# Tuning a nanobody against a mycobacterial DUF3060 protein

A binding site that mixes greasy side chains with polar and charged groups poses a chemical problem: a binder must cover the former without stranding the latter away from water. The target here, a DUF3060 domain-containing protein from Mycobacteriaceae, offered such a surface across its strands and loops. Every structure and every change in binding described below was computed, and none was measured.

Target sequence: MKWSALAGVLLGLGAGSLGAAASVHAVPGDIHIYGVHETHVLDCNGGTLFINGVNLTIHAMGTCYAVTTQGSQNTVIADTILNDVTVYGYDTTVYYHNGDPLLFDRGRELGMTNRLQRVPA

Starting nanobody: QVQLVESGGGLVQAGGSLRLSCGASGTTSPLFFMGWYRQASGKQRELVASIIDNGRTKYADSVKGRFTISRDNAKNTVYLQMNSLKPEDTAVYYCKAVELRDFRLDDYWGQGTQVTVSS

Predicted structure:
Amino acid sequence: MKWSALAGVLLGLGAGSLGAAASVHAVPGDIHIYGVHETHVLDCNGGTLFINGVNLTIHAMGTCYAVTTQGSQNTVIADTILNDVTVYGYDTTVYYHNGDPLLFDRGRELGMTNRLQRVPA
Amino acid sequence: QVQLVESGGGLVQAGGSLRLSCGASGTTSPLFFMGWYRQASGKQRELVASIIDNGRTKYADSVKGRFTISRDNAKNTVYLQMNSLKPEDTAVYYCKAVELRDFRLDDYWGQGTQVTVSS
Repeated sequence: MKWSALAGVLLGLGAGSLGAAASVHAVPGDIHIYGVHETHVLDCNGGTLFINGVNLTIHAMGTCYAVTTQGSQNTVIADTILNDVTVYGYDTTVYYHNGDPLLFDRGRELGMTNRLQRVPA
Repeated sequence: QVQLVESGGGLVQAGGSLRLSCGASGTTSPLFFMGWYRQASGKQRELVASIIDNGRTKYADSVKGRFTISRDNAKNTVYLQMNSLKPEDTAVYYCKAVELRDFRLDDYWGQGTQVTVSS
């Protein structure tokens, strides 16, 4: 968090070791999720969603400016993505219902498999 | 900085075997991707074989069944066992490694090692 993480902050009483998203007064923009074998439901609220983990499942409500992932076996299901989707890693799926973002599959350049696509709501 | 050193190239008769090695230094964790590329005279560099940090491998169709890639994560070293060599396998072989950290990919290349397969 370059300014602080105050948009899309951990809004629920999350359990255990879930990575914290921005707090109530986080600087608008970015949500960072780090973890292993976790499921998160969050509202992007116009910010960028950063995922770094293994076997994370993220339900991203609202409007995401962008979605950026690292790691493997992650799944992001977003309502709206505006600017871009960038995937570093493999075995990762990013589905979105709305938007026309640029798609950057950086794993594909190395012969890895990811799935980035618009899907019906 | 990651540095790559290849070894094991040379001249071999068709039908023979060679084993290439590539050691990586300058990192304390297993590299995300390691692979072998080759470039024959007058051609573009092409992927021969790759192995990612979970052990999954990929091969060019022209080498499947003849070449085997493997890695030793403790040594950050990748190997290419090349069997049943053909004159068409003659090329400079380059090791590539990719480090993935903090939403960034950094590519590293070795200097290359010549493999020459005579008929």

Residues are numbered sequentially along each chain, not by an antibody scheme. All swaps were in the binder, whose three variable loops, CDR1 to CDR3, faced the target.

## 1. Position 105

The first candidate swapped L to Y at position 105 in CDR3, and predicted binding was stronger. Leucine had rested against target Y88 and R106. Tyrosine kept both, reached E109 and L110, and hydrogen-bonded to the target backbone at G89 and R106. A larger ring with a polar tip apparently suited this mixed patch. Although binder F33 lost touch with target M112, this became the current lead.

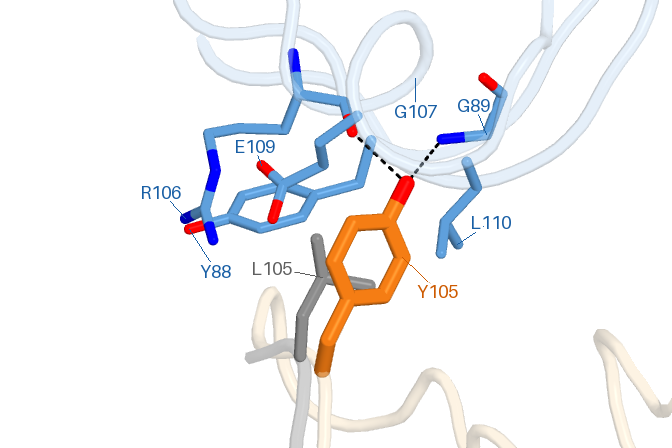
L to Y at position 105 near target Y88, G89, R106 and L110, with the old side chain gray, the new one orange and target residues blue. The close-ups each come from a single predicted structure, whose polar contacts are dashed; the text counts only contacts that most of the models share.

## 2. Positions 32, 56 and 105

With F to Y at position 32, R to G at 56 and Y to V at 105, predicted affinity was far lower. No reliable bound arrangement emerged. The swaps altered a CDR1 ring lying against target G89, Y90, L110 and M112, removed CDR2's salt bridge partner for D91, and took away the new tyrosine. Their effects could not be separated.

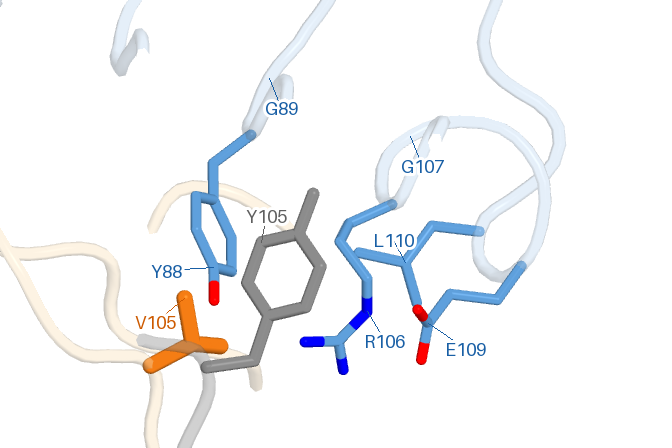
Y to V at position 105, overlaid on the earlier pose beside target Y88, R106 and L110.

## 3. Positions 54, 56 and 98

This candidate carried N to G at position 54, R to N at 56 and V to I at 98, and it underperformed in silico. Glycine only grazed target Y90, where asparagine had nestled, and neutral N56 lost the salt bridge to D91. In CDR3, isoleucine still met target L110. Binder K58 also lost a hydrogen bond to the target's G111 backbone, so a loosened CDR2 was a plausible cause.

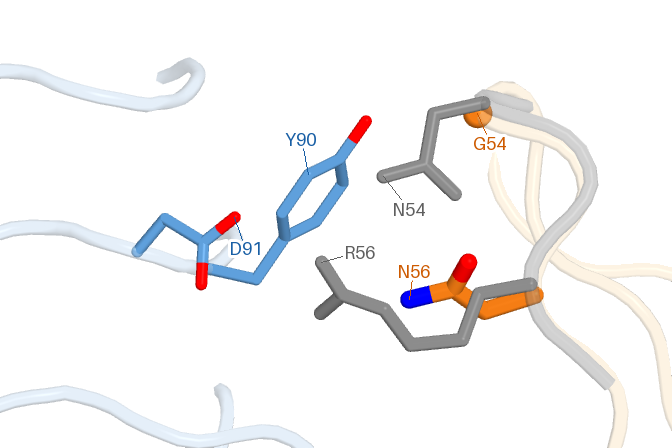
N to G at position 54 and R to N at 56, beside target Y90 and D91.

## 4. Positions 32, 56 and 98

Swapping F to I at position 32, R to K at 56 and V to M at 98 was predicted to weaken binding. Isoleucine held target Y90 and M112 but missed G89 and L110, which the broader ring had covered. Lysine bonded to the target's G111 backbone instead of D91, displacing or replacing K58's bond there, while methionine still met L110. No single swap could be blamed.

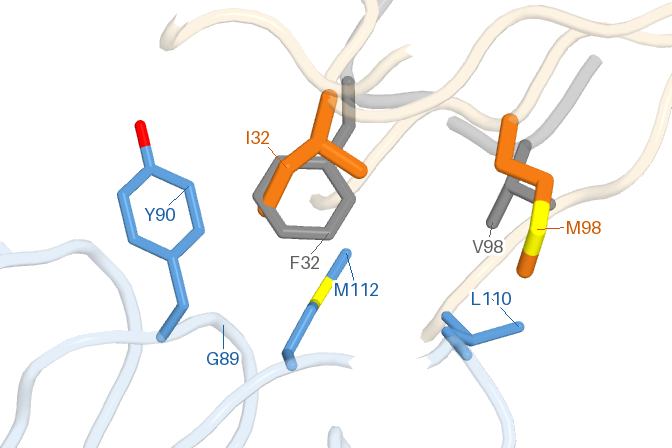
F to I at position 32 and V to M at 98, near target G89, Y90, L110 and M112.

## 5. Positions 53, 102 and 104

D to I at position 53, D to N at 102 and R to Y at 104 gave what was expected to be a much weaker binder. In CDR2, aspartate had hydrogen-bonded to target Y90, which isoleucine could not do. The two CDR3 positions stayed peripheral, making the lost bond a likely contributor.

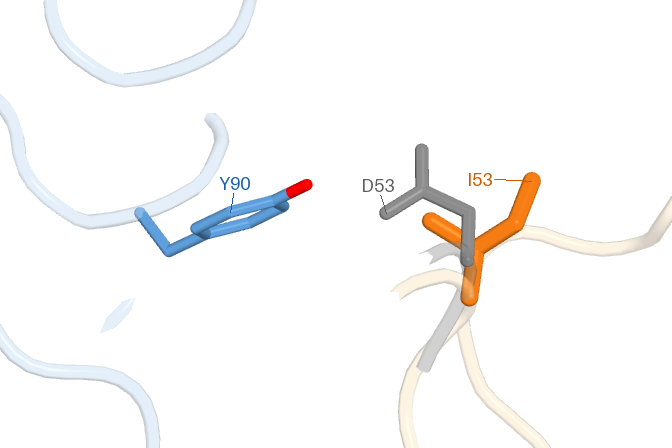
D to I at position 53, beside target Y90.

## 6. Positions 96, 104 and 105

Predicted binding was much weaker after K to M at position 96, R to N at 104 and Y to N at 105. The complex could not be modelled with confidence. Binder K96 and R104 had only brushed the target, so suspicion fell on losing the well-connected tyrosine, though indirect effects on CDR3's shape remained possible.

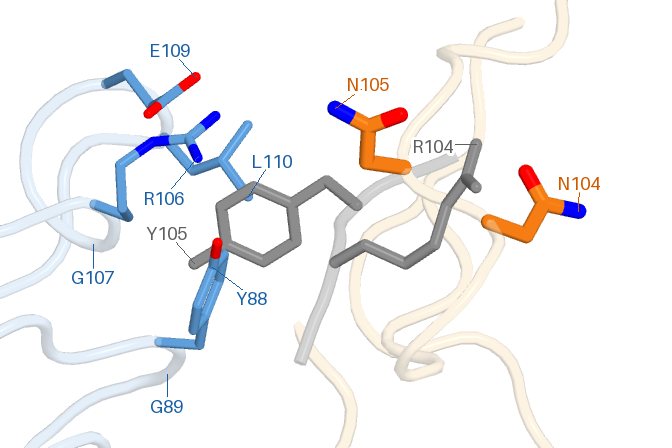
R to N at position 104 and Y to N at 105, overlaid on the earlier pose near target Y88 and R106.

## 7. Positions 56, 100 and 102

The combination of R to N at position 56, L to H at 100 and D to Q at 102 underperformed badly in silico. The salt bridge to target D91 vanished, while histidine took leucine's place against Q70 and Y88. Glutamine gained a hydrogen bond to target Y34, but binder Y105 lost its bond to the R106 backbone.

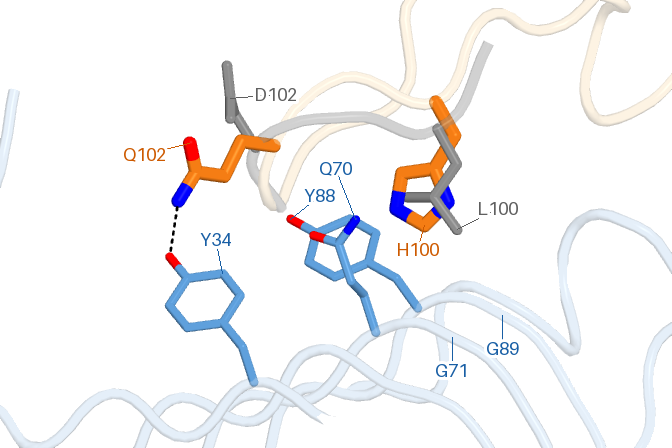
L to H at position 100 and D to Q at 102, near target Y34, Q70 and Y88.

## 8. Positions 32, 101 and 105

F to L at position 32, R to W at 101 and Y to E at 105 were together predicted to weaken binding sharply. No dependable pose was found. Binder R101 had been marginal, but the other swaps removed two rings with broad contacts. Glutamate also risked repulsion from target E109.

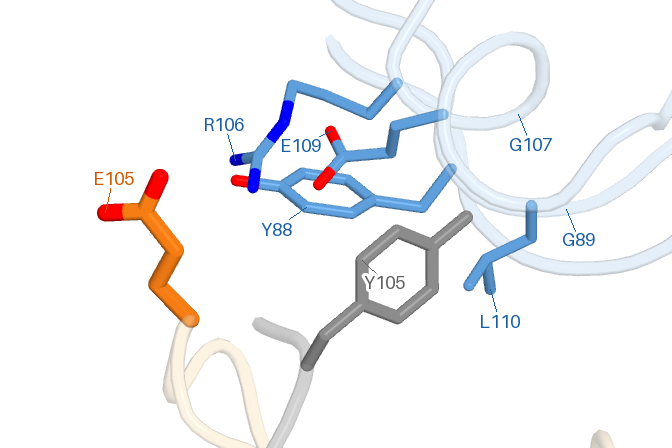
Y to E at position 105, overlaid on the earlier pose near target R106, E109 and L110.

## 9. Position 100

With L to H at position 100 alone, predicted affinity was far lower. Histidine still lay against target Q70 and Y88, and the only contact lost was between binder Y105 and target E109. The contacts hardly explained so large a drop. Perhaps a flat, polar ring fitted poorly where leucine had been.

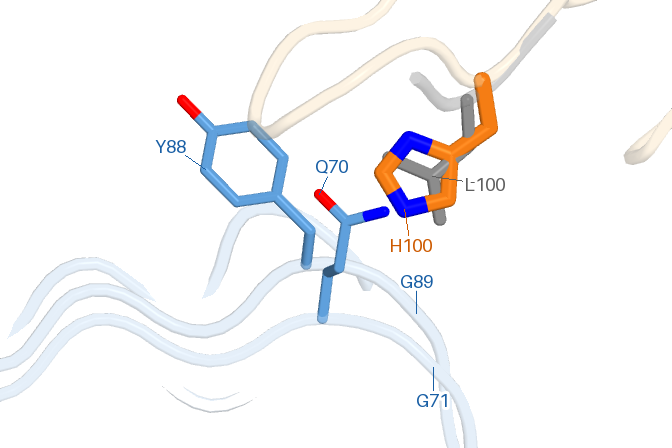
L to H at position 100, near target Q70 and Y88.

## 10. Positions 33, 52 and 102

A candidate with F to W at position 33, I to V at 52 and D to N at 102 outperformed the current lead in silico. In CDR1, phenylalanine had touched only target L110. Tryptophan also reached M112 and hydrogen-bonded to the L110 backbone, as its ring NH allows. Valine preserved contact with target Y90 and M112, N102 remained peripheral, and binder F32 let go of L110. Tryptophan offered the likeliest explanation, but was not tested alone. All three swaps were carried forward.

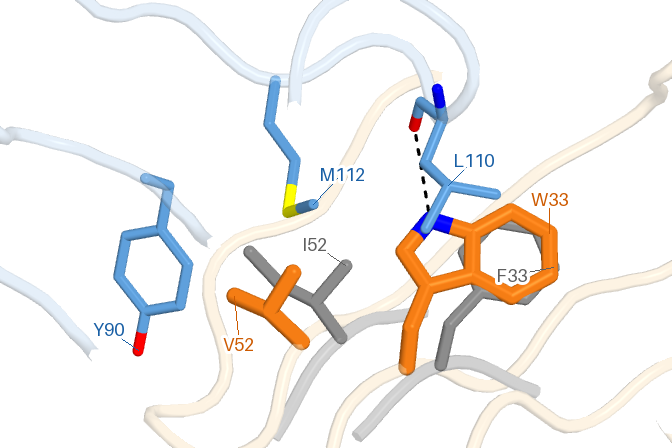
F to W at position 33 and I to V at 52, near target Y90, L110 and M112.

## 11. Positions 100 and 104

Predicted binding was weaker with L to F at position 100 and R to K at 104. Phenylalanine added contacts with target G71 and G89, while lysine stayed at the margin. However, binder F103 lost target Y88 and gained N52, suggesting that the bulkier ring had nudged its neighbour aside.

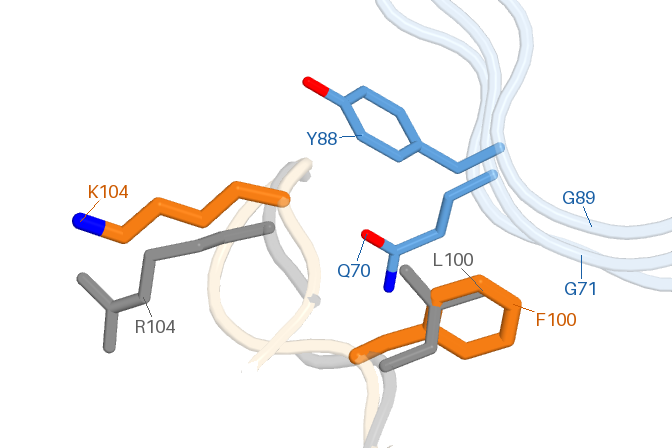
L to F at position 100 and R to K at 104, near target Q70, G71, Y88 and G89.

## 12. Position 100

The single swap of L to Y at position 100 was predicted to weaken binding greatly. Leucine's fit against target Q70 and Y88 gave way to an unreliable pose. Together with histidine and phenylalanine, this suggested a spot ill suited to rings, especially polar ones.

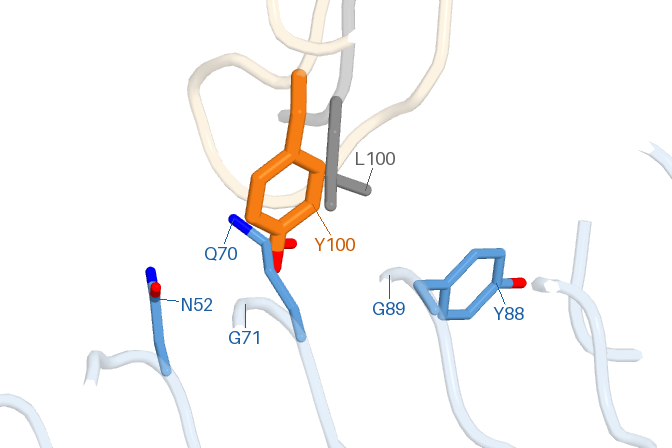
L to Y at position 100, overlaid on the earlier pose near target Q70 and Y88.

## 13. Position 105

Y to N at position 105 produced a candidate expected to be a weaker binder. Asparagine kept contact with target Y88 but lost R106, E109, L110 and both backbone hydrogen bonds. Polarity alone seemed insufficient without tyrosine's reach and surface.

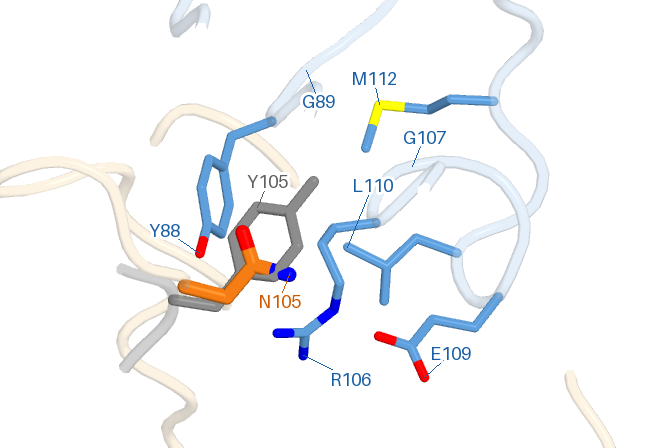
Y to N at position 105, near target Y88, G89, R106 and L110.

## 14. Positions 103 and 105

After F to S at position 103 and Y to D at 105, predicted affinity was much lower. The binder could not be placed reliably. Its F103 had lain across the target's strands, contacting F50, I51, T68, T69, Q70 and Y88. Serine could in principle keep the backbone hydrogen bonds, but not that coverage. With both rings gone, neither loss could be weighed separately.

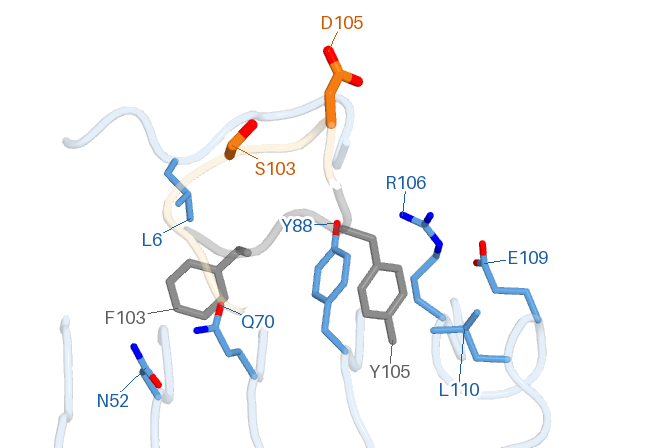
F to S at position 103 and Y to D at 105, overlaid on the earlier pose near target Q70, Y88 and R106.

## 15. Positions 56 and 58

Swapping R to K at position 56 and K to N at 58 was predicted to strengthen binding. Unlike in candidate 4, K56 kept the salt bridge to target D91. Asparagine stayed against target G111 without K58's hydrogen bond, framework L47 gained contact with L110, and Y105 lost E109. These small trades did not clearly explain the gain. The pair entered the current lead.

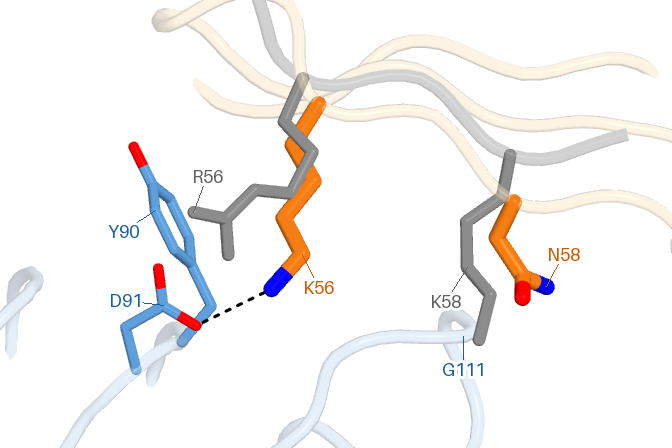
R to K at position 56 and K to N at 58, near target D91 and G111.

## 16. Positions 33, 96 and 100

This candidate combined W to N at position 33, K to F at 96 and L to S at 100, and was expected to be a far weaker binder. Its pose was uncertain. Small polar residues replaced the side chains covering target L110 and M112, and Q70 and Y88, which probably mattered more than changing peripheral K96.

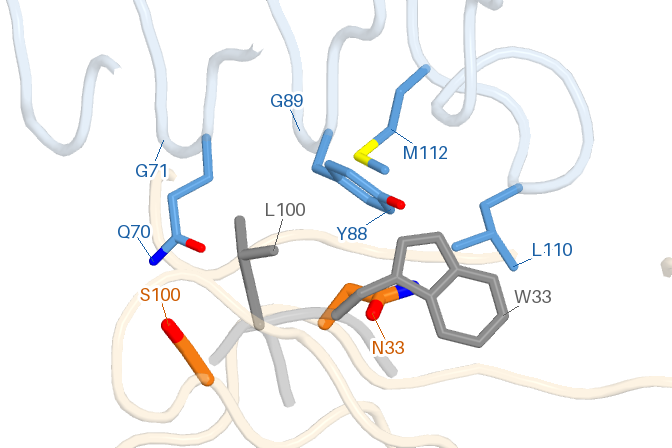
W to N at position 33 and L to S at 100, overlaid on the earlier pose near target Q70, Y88, L110 and M112.

## 17. Position 53

On its own, D to L at position 53 underperformed in silico. Leucine lost aspartate's hydrogen bond to target Y90 and scarcely reached the ring. A new backbone bond between binder N102 and target Q70 did not compensate. As with isoleucine earlier, a greasy side chain seemed a poor substitute for a hydrogen-bond acceptor.

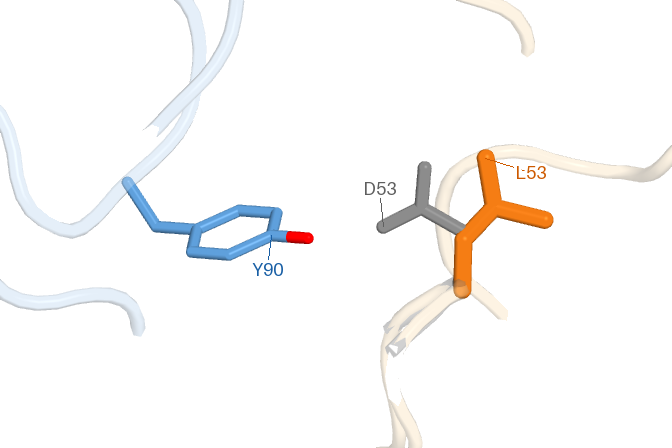
D to L at position 53, beside target Y90.

## 18. Positions 33, 54 and 102

With W to G at position 33, N to G at 54 and N to D at 102, predicted binding was far weaker. The glycines gave up close contact with target L110, M112 and Y90, while position 102 remained marginal. Binder F32 and S50 picked up contacts with L110, but Y105 lost both L110 and its bond to G89, suggesting that the damage spread between loops.

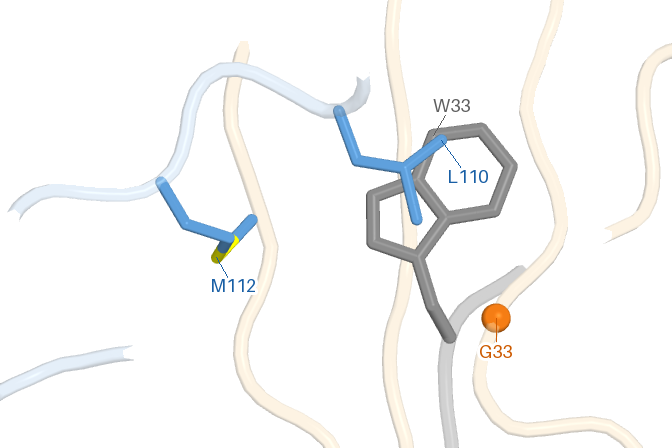
W to G at position 33, near target L110 and M112.

## What this target wants from a binder

Candidate 15 was the best design overall, with a confidently modelled interface and far higher predicted affinity than the start. It carried W33, V52, K56, N58, N102 and Y105.

Final nanobody: QVQLVESGGGLVQAGGSLRLSCGASGTTSPLFWMGWYRQASGKQRELVASIVDNGKTNYADSVKGRFTISRDNAKNTVYLQMNSLKPEDTAVYYCKAVELRNFRYDDYWGQGTQVTVSS

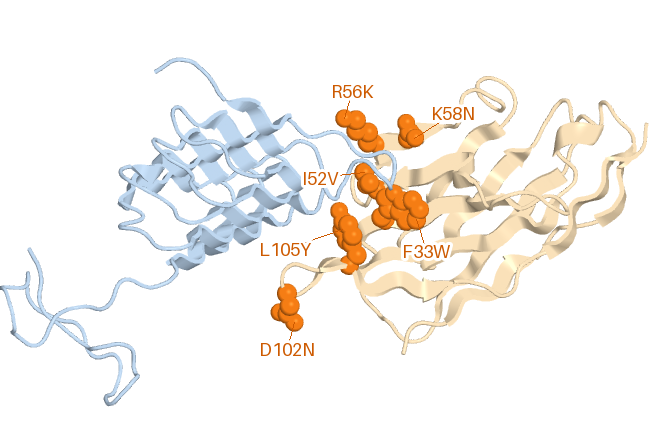
The whole final complex, with the target pale blue, the binder pale orange and the changed side chains as orange spheres.

The predictions favored large aromatics at binder positions 32, 33, 103 and 105. F32 and W33 covered the target loops bearing Y90, L110 and M112, while F103 spanned the strands. W33 and Y105 paired broad surfaces with hydrogen bonds to the target backbone. Support was most direct for Y105, since the other three were changed only in combinations.

At binder position 100, the predictions favored aliphatic leucine against target Q70 and Y88. In CDR2, they favored a hydrogen-bond acceptor at 53 for target Y90 and, less conclusively, a positive charge at 56 for D91. They argued against rings at 100, greasy residues at 53, and shrinking the aromatic anchors.